The starting design is an antibody Fv modelled against a manganese transport regulator from Aerococcaceae. Its heavy-chain loops lie across several target helices and reach the C-terminal tail, while its light-chain loops meet a short target loop. All structures are computed, as is every verdict on whether a substitution helps or harms binding; nothing is measured.

Target sequence: MKKSQSQEDYLKFIHEAGHGQYVSNKEIATGLNVAPPSVSEMITKLAQEGLVAYKPYSGAMLTPQGQKLAIELVRKHEIWEYFLEHKLGYTKTEVHELAELLEHATSTDLANRLAAYIQYPEG

Starting design: VH: QVQLVQSGAEVKKPGASVKVSCKAFGYGFTSASYHWVRQAPGQGLEWVGWILGSRGYANYAQKFQGRVTMTRDTSISTAYMELSRLRSDDTAVYYCARQSYARPAFEIWGQGTMVTVSS VL: DIQMTQSPSSVSASVGDRVTIACRASESIDNHLNWYQQRPGKAPQLLIYAASNLGSGVPSRFSGSGSGTDFTLTINSLQPEDFATYYCQQLGPSSSTFGGGTKLEIK

Computed backbone of the complex, before any changes:
Amino acid sequence: MKKSQSQEDYLKFIHEAGHGQYVSNKEIATGLNVAPPSVSEMITKLAQEGLVAYKPYSGAMLTPQGQKLAIELVRKHEIWEYFLEHKLGYTKTEVHELAELLEHATSTDLANRLAAYIQYPEG
Amino acid sequence: QVQLVQSGAEVKKPGASVKVSCKAFGYGFTSASYHWVRQAPGQGLEWVGWILGSRGYANYAQKFQGRVTMTRDTSISTAYMELSRLRSDDTAVYYCARQSYARPAFEIWGQGTMVTVSS
Amino acid sequence: DIQMTQSPSSVSASVGDRVTIACRASESIDNHLNWYQQRPGKAPQLLIYAASNLGSGVPSRFSGSGSGTDFTLTINSLQPEDFATYYCQQLGPSSSTFGGGTKLEIK
Repeated sequence: MKKSQSQEDYLKFIHEAGHGQYVSNKEIATGLNVAPPSVSEMITKLAQEGLVAYKPYSGAMLTPQGQKLAIELVRKHEIWEYFLEHKLGYTKTEVHELAELLEHATSTDLANRLAAYIQYPEG
Repeated sequence: QVQLVQSGAEVKKPGASVKVSCKAFGYGFTSASYHWVRQAPGQGLEWVGWILGSRGYANYAQKFQGRVTMTRDTSISTAYMELSRLRSDDTAVYYCARQSYARPAFEIWGQGTMVTVSS
Repeated sequence: DIQMTQSPSSVSASVGDRVTIACRASESIDNHLNWYQQRPGKAPQLLIYAASNLGSGVPSRFSGSGSGTDFTLTINSLQPEDFATYYCQQLGPSSSTFGGGTKLEIK
């Protein structure tokens, strides 16, 4: 089942900002620019799905399953930024926001095919 | 490969501000965080703070809170650190370093920018 | 903030020696500790991440161990290029702290 764009944004932020550790609800709210009650509700949903581990007063940390999804989202984003800039000629100003939208609509199969077609440098 | 190239040396008077740039060459600017670390002459490394490339979300070491601002410009793949109300003990080499989400460590470092604060 | 205490501050050793460098955190940091090497006039370079994992291209004579509060960097069979300053680092989401450094000098 595909996760919502909002769920994916939480996983990605916790991955990027957490450094493999718990990220507080306050940090998540600030980093995603969302209301604190929304953070609590989303973390509860993600924990129920086995994607985060929640620890009172410490916040949320990705489970191995959640980390796998977050890593794949970042990979999709990088592939799209490369394609948009280096193959389609979009400016650096345009590519980040476009890639943020496209990553959520991209399956792993699509990302793999795109990466191969554009000869994405997997460095 | 990803490289970080920093702006040139600066000489400032006490009370002034300095803004150091760190340009990323390669790809994946928005898929990493950028840390700033300084080193006073003959001294050790001191972490100043970090900023996400994707979002402008930043955290600063408590010592610098209120004096440092970190920003980035994704259109030119550049991170910035601005330090205000400079003092002589801010004299240091300022490094930027890139952390990918794959490893919780600073794998790629800029060459350093010497900032000298003297009256 | 978490304090990182690194010892010794300097050590003299000969090529071929085995050297250990200790790093202690003021509170548990699990395995969130990295080691860096810095040669004079150069930026630091990653050696060890997450307490025990070698960075890219790092020779196997370097190893890291520990968890919680006590960590060790070991260099087996020192080479001439290993004479440098070594730093441990705690890295967390909202803060990071380096140890004071250990200068490794040729005897």

Residues are numbered sequentially along each chain, not by an antibody scheme. Heavy-chain Thr30 hydrogen-bonds to target His77, Glu81 and His96, and heavy-chain Trp50, Leu52, Arg55 and Tyr57 cover the helix bearing target Phe13, Glu16 and Ala17. Light-chain His32, Leu91 and Pro93 gather around target Gln21. Each mutant is made from, and compared with, the best design so far, called the parent sequence.

The first mutant has heavy-chain asparagine in place of Ser31, arginine in place of Tyr57 and arginine in place of Tyr101, and it scores far below the parent sequence. Ser31 originally hydrogen-bonds to target Glu78, Tyr57 rests on target Phe13, Thr30 and Gly31, and Tyr101 on target His15 and Val74. The mutant cannot be placed reliably, so its contacts are unknown and no single substitution can be blamed.

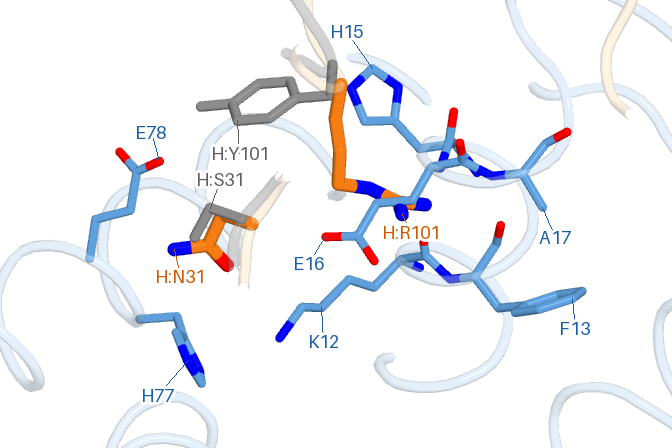
Heavy-chain Arg101 and Asn31 (orange) are overlaid on the parent pose with Tyr101 and Ser31 (gray), near target His15, Glu16 and Glu78 (blue). Each close-up shows one of several predicted models, with close polar atoms joined by dashes; only those that persist from model to model count as bonds in the text.

Light-chain tyrosine in place of Leu91, with isoleucine in place of Ser94, leaves predicted binding about the same. Tyr91 keeps the backbone hydrogen bond to target Gln21 and leans on target His19, while Ile94 packs against target Glu27, which serine only grazes. The added packing brings no evident benefit, and neither substitution is kept.

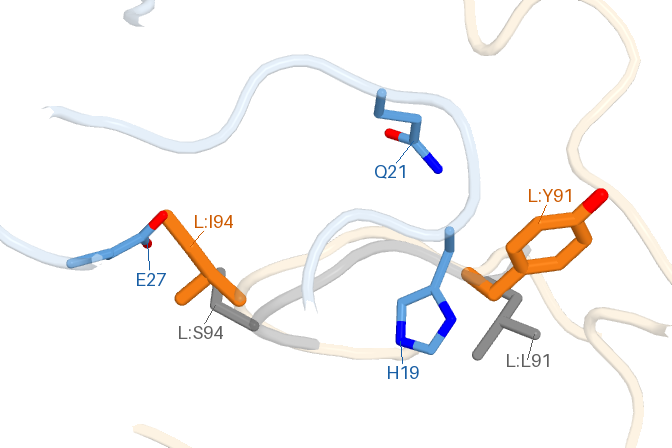
Light-chain Tyr91 and Ile94 replace leucine and serine near target His19, Gln21 and Glu27.

Serine in place of heavy-chain Ala102, with glutamine in place of light-chain Leu91, is predicted to strengthen binding, and both are carried forward. Their own contacts do not explain this: position 102 still has no stable partner, and position 91 keeps the same backbone bond. The effect may be indirect, since heavy-chain Tyr57 now reaches target Glu27 and the light-chain Pro93 backbone hydrogen-bonds to target His19.

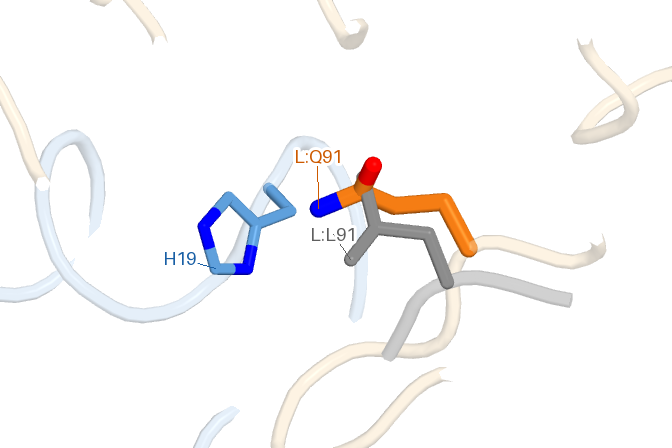
Light-chain Gln91 replaces leucine beside target His19.

With serine in place of light-chain Gly92, the mutant scores level with the parent sequence, which is retained. Both residues merely brush the target loop, and losing the bond from light-chain Pro93 to target His19 has no apparent cost.

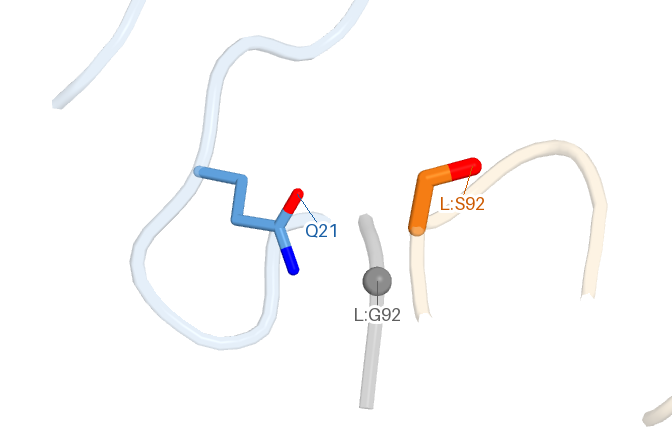
Light-chain Ser92 replaces glycine near target Gln21.

Phenylalanine in place of light-chain Gln91 makes little difference to predicted binding and is not adopted. The ring lies against target His19 and the backbone bond to target Gln21 persists. As with tyrosine here, aromatic packing on the histidine seems to add little.

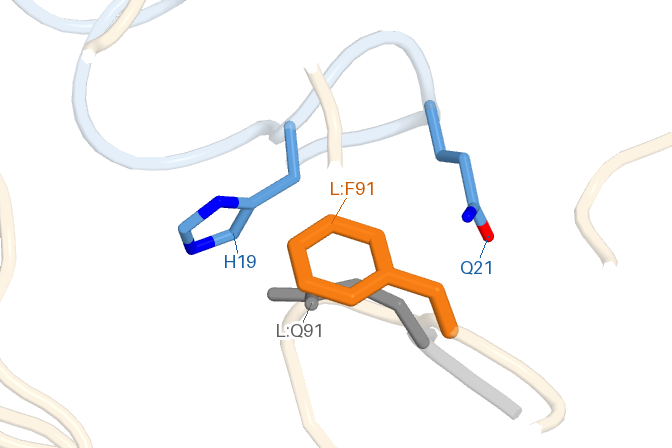
Light-chain Phe91 replaces glutamine beside target His19 and Gln21.

Heavy-chain leucine in place of Tyr101 and lysine in place of Phe106, together with light-chain serine in place of Gly92, score far above the parent sequence. All three are kept. Leu101 preserves the packing on target His15, Glu16 and Val74 and adds a backbone hydrogen bond to His15, while Lys106 has no stable contact in this model. Nearby, heavy-chain Ser102 now touches target Val74 and hydrogen-bonds to target Glu78, and heavy-chain Arg103 bonds to the backbone of target Glu122, although heavy-chain Ser54 and Tyr57 lose contacts. Because Ser92 alone is neutral, the gain probably comes from one or both heavy-chain substitutions reseating CDR-H3, the loop that carries them.

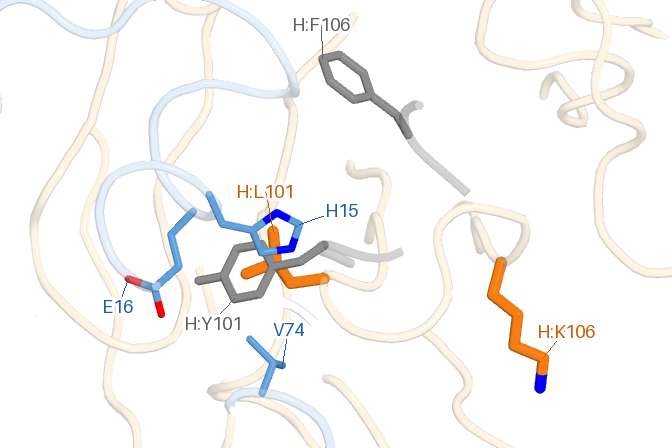
Heavy-chain Leu101 and Lys106 replace tyrosine and phenylalanine, shown with target His15, Glu16 and Val74.

Aspartate in place of light-chain Gln91 is predicted to strengthen binding and joins the parent sequence. It retains the backbone bond to target Gln21, and both packs against and hydrogen-bonds to target His19. A short carboxylate is a good acceptor for a histidine NH, which may explain why it helps where aromatic rings do not.

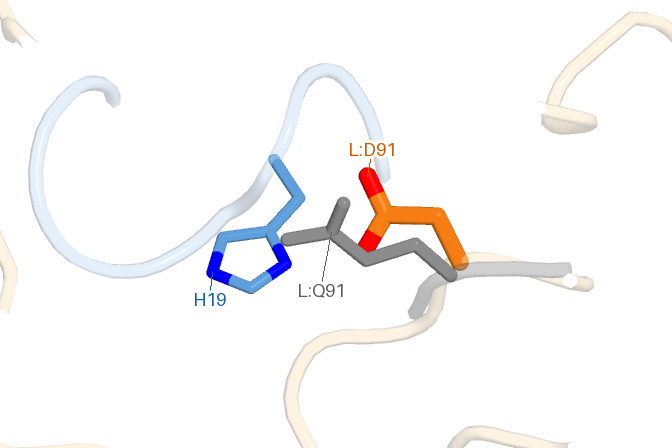
Light-chain Asp91 replaces glutamine beside target His19.

Isoleucine in place of heavy-chain Tyr27 scores about the same as the parent sequence. Tyrosine lies against target Tyr82 and Pro121, whereas isoleucine finds no lasting contact, suggesting that this packing is dispensable. Tyrosine stays.

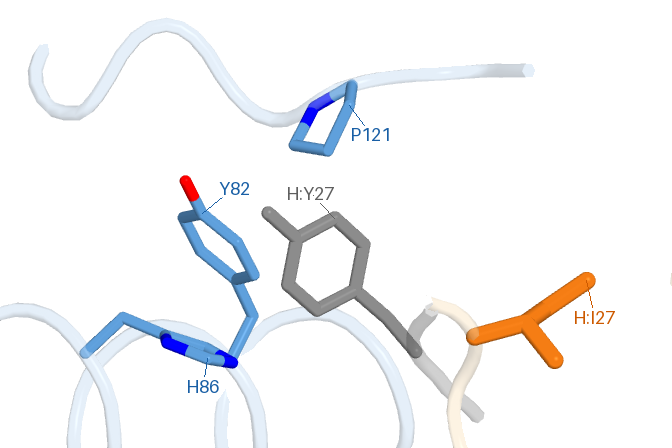
Heavy-chain Ile27 replaces tyrosine near target Tyr82, His86 and Pro121.

A mutant with phenylalanine in place of heavy-chain Lys106, plus light-chain leucine in place of Asp91 and glycine in place of Ser92, scores far below the parent sequence. In the current parent model, Lys106 hydrogen-bonds to the backbone of target Gly123, which a phenylalanine side chain cannot do. Leu91 likewise gives up the bond to target His19. Both polar contacts plausibly matter, though their shares cannot be separated.

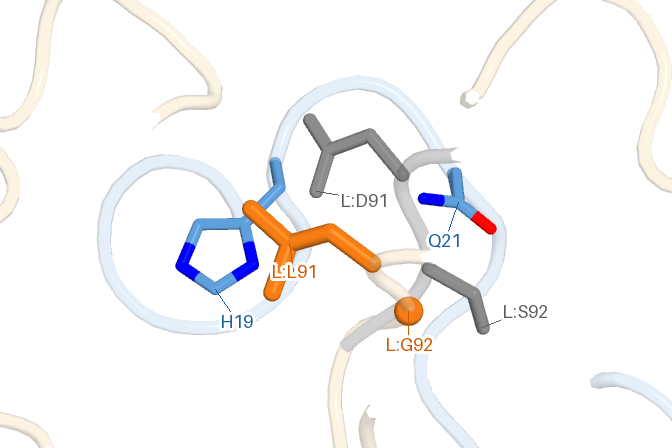
Light-chain Leu91 and Gly92 replace aspartate and serine near target His19 and Gln21.

Leucine in place of both heavy-chain Arg103 and light-chain His32 is predicted to weaken binding. Leu103 still touches target Gly123, and Leu32 covers target Gly20 as well as Gln21. However, light-chain Asp91 loses its backbone bond to target Gln21 and light-chain Pro93 leaves target His19, suggesting a disturbed fit around the target loop.

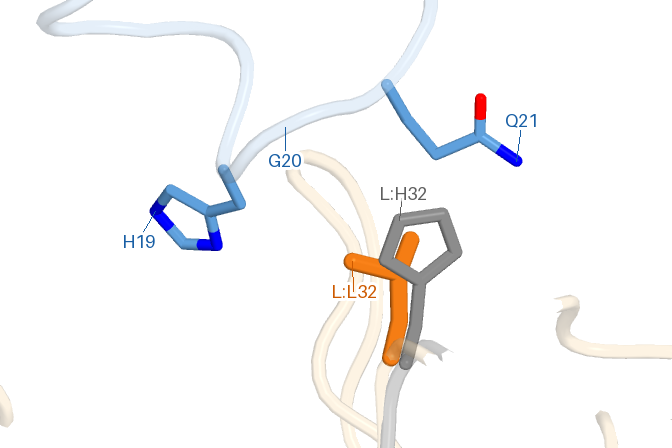
Light-chain Leu32 replaces histidine near target His19, Gly20 and Gln21.

Heavy-chain tyrosine in place of Ser54 and lysine in place of Leu101, with light-chain histidine in place of Ser92, leave predicted binding essentially unchanged and are not kept. Tyr54 trades a backbone hydrogen bond to target His96 for packing. Lys101 preserves leucine's contacts and adds a bond to the backbone of target Glu16, while His92 remains peripheral. Heavy-chain Arg55 loses its salt bridge to target Glu16 and its bond to the target Gly31 backbone, so gains and losses may cancel.

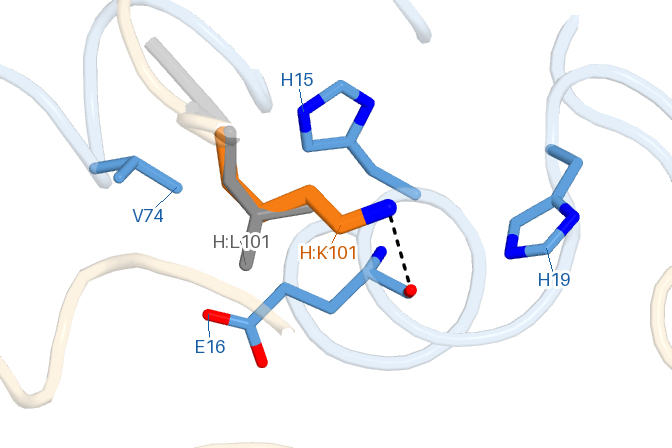
Heavy-chain Lys101 replaces leucine among target His15, Glu16, His19 and Val74.

Heavy-chain phenylalanine in place of Ser54, with serine in place of Asn59, is predicted to weaken binding greatly. Phe54 rests on target His96 and Glu100 without the backbone bond, Ser59 loses a faint contact with target Glu27, and neighbouring heavy-chain Arg55 and Tyr57 lose contacts too. Since tyrosine at 54 is tolerated in the preceding mutant, bulk alone does not explain the drop.

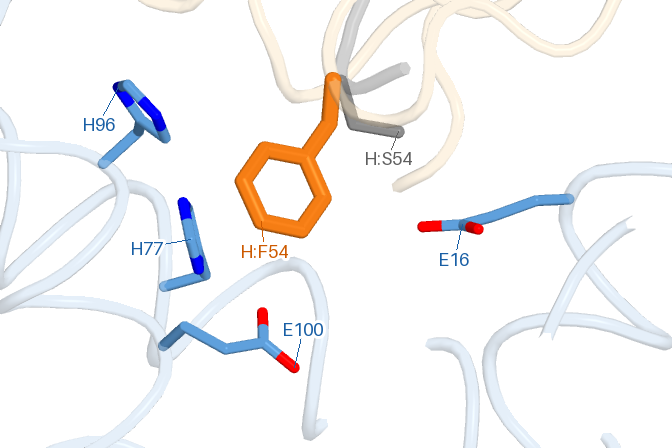
Heavy-chain Phe54 replaces serine near target Glu16, His77, His96 and Glu100.

Tyrosine in place of light-chain Ser92 scores below the parent sequence. The ring settles on target Gln21, but despite new contacts elsewhere, the hydrogen bonds from light-chain Asp91 to target His19 and from heavy-chain Ser54 to target His96 disappear. Pressing on the loop here may displace more valuable interactions.

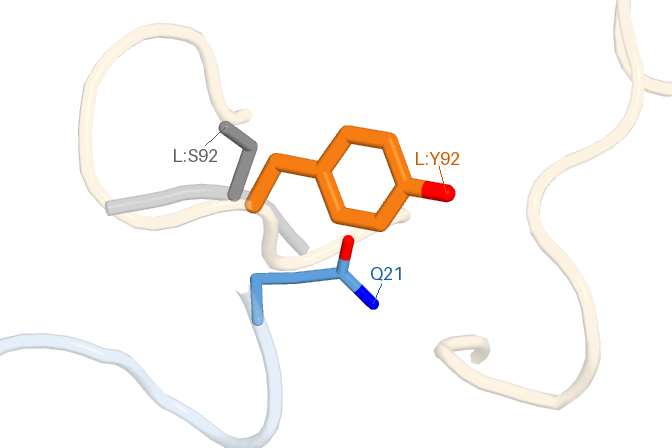
Light-chain Tyr92 replaces serine beside target Gln21.

With heavy-chain leucine in place of Tyr57, phenylalanine in place of Leu101 and arginine in place of Lys106, predicted binding weakens. Phe101 and Arg106 reproduce their predecessors' contacts, whereas Leu57 holds target Phe13 but no longer reaches target Ala17 or Gly31. The salt bridge from heavy-chain Arg55 is also lost. Position 57 is the likeliest cause, although it is not isolated.

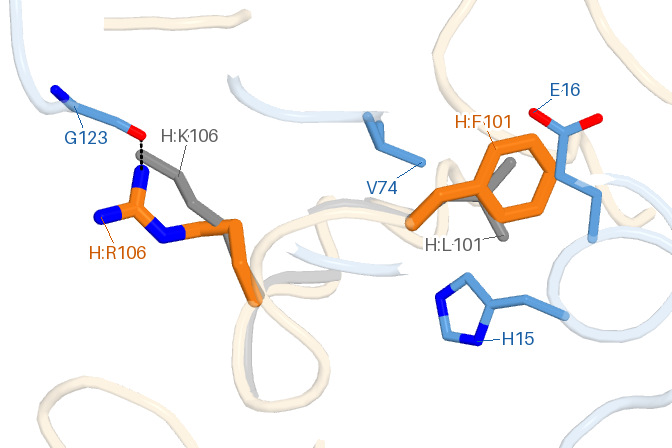
Heavy-chain Phe101 and Arg106 replace leucine and lysine, shown with target His15, Glu16, Val74 and Gly123.

Tyrosine in place of heavy-chain Lys106, combined with tryptophan in place of light-chain His32, scores far below the parent sequence. Tyr106 loses the bond to target Gly123, while Trp32 spreads over target Gly20 and Gln21. Heavy-chain Thr30 also loses its bond to target His77. Either release of the tail or crowding at the loop could be responsible.

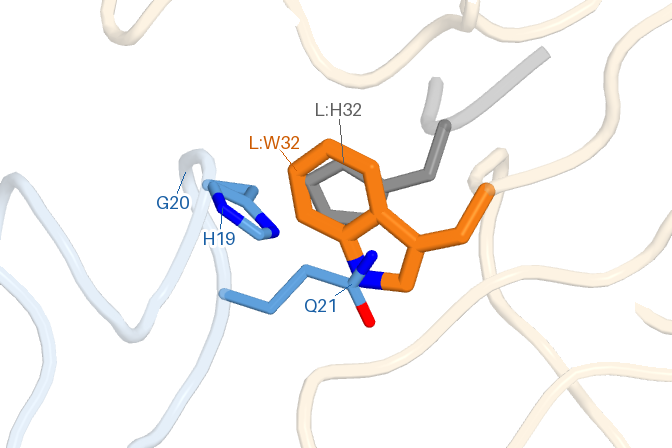
Light-chain Trp32 replaces histidine near target His19, Gly20 and Gln21.

Serine in place of heavy-chain Tyr57 is predicted to weaken binding. Packing on target Phe13, Ala17 and Gly31 vanishes, as do the bonds from heavy-chain Thr30 to target His77 and from heavy-chain Ser54 to target His96. This single substitution suggests that the largely nonpolar patch needs a broad side chain to cover it.

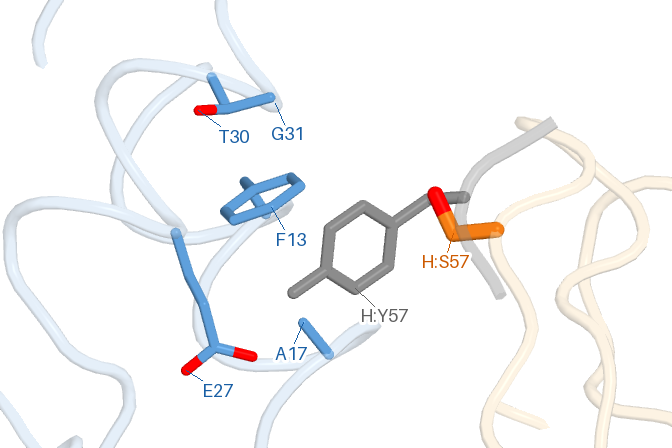
Heavy-chain Ser57 replaces tyrosine near target Phe13, Ala17 and Gly31.

A mutant with heavy-chain asparagine in place of Leu52 and tyrosine in place of Arg98 scores far below the parent sequence. Asn52 only skims target Glu16, where leucine sits snugly, and Tyr98 loses arginine's marginal contact with target Glu78. Poorer packing and the removal of a positive charge near an acidic surface are both possible causes.

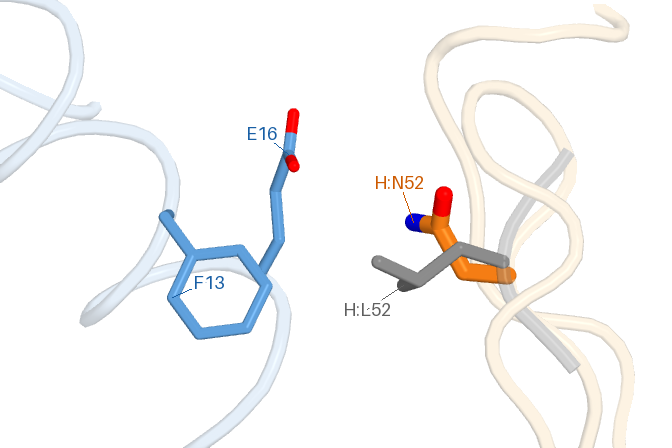
Heavy-chain Asn52 replaces leucine near target Phe13 and Glu16.

The best design overall carries heavy-chain Leu101, Ser102 and Lys106 with light-chain Asp91 and Ser92. It scores far above the starting design, and its interface is modelled with confidence.

Final design: VH: QVQLVQSGAEVKKPGASVKVSCKAFGYGFTSASYHWVRQAPGQGLEWVGWILGSRGYANYAQKFQGRVTMTRDTSISTAYMELSRLRSDDTAVYYCARQSLSRPAKEIWGQGTMVTVSS VL: DIQMTQSPSSVSASVGDRVTIACRASESIDNHLNWYQQRPGKAPQLLIYAASNLGSGVPSRFSGSGSGTDFTLTINSLQPEDFATYYCQQDSPSSSTFGGGTKLEIK

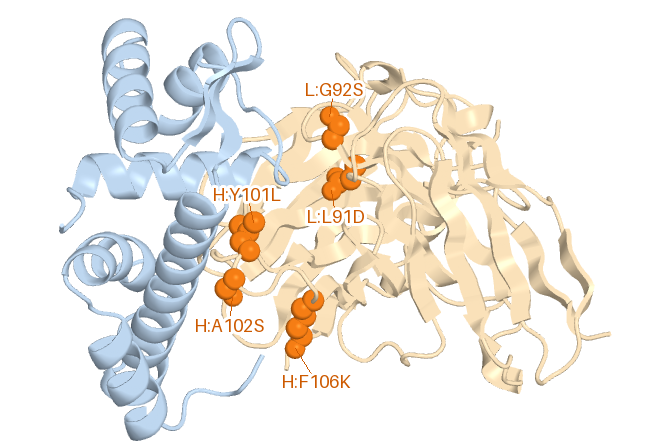
The final complex shows the target in pale blue and the binder in pale orange, with substituted side chains as orange spheres.

Against this target, the predictions favor a broad aromatic side chain at heavy-chain 57 over target Phe13, Ala17 and Gly31, and a short hydrogen-bond acceptor, aspartate, at light-chain 91 facing target His19. Single substitutions support both. Evidence from combined substitutions favors heavy-chain leucine at 101, or a comparable side chain packing on target Glu16 and Val74, a small hydroxyl at heavy-chain 102 for target Glu78, and a long, positively charged donor at heavy-chain 106 for target Gly123. It also supports retaining heavy-chain Leu52 and Arg98 and light-chain His32, while the polar contacts of heavy-chain Thr30 and Ser54 are often lost in lower-scoring mutants.

The predictions argue against shrinking heavy-chain 57, placing tyrosine at light-chain 92 and, less certainly, putting an aromatic ring at heavy-chain 106. Extra nonpolar bulk against target His19 to Gln21 brings no predicted gain; that loop appears better served by well-placed hydrogen bonds.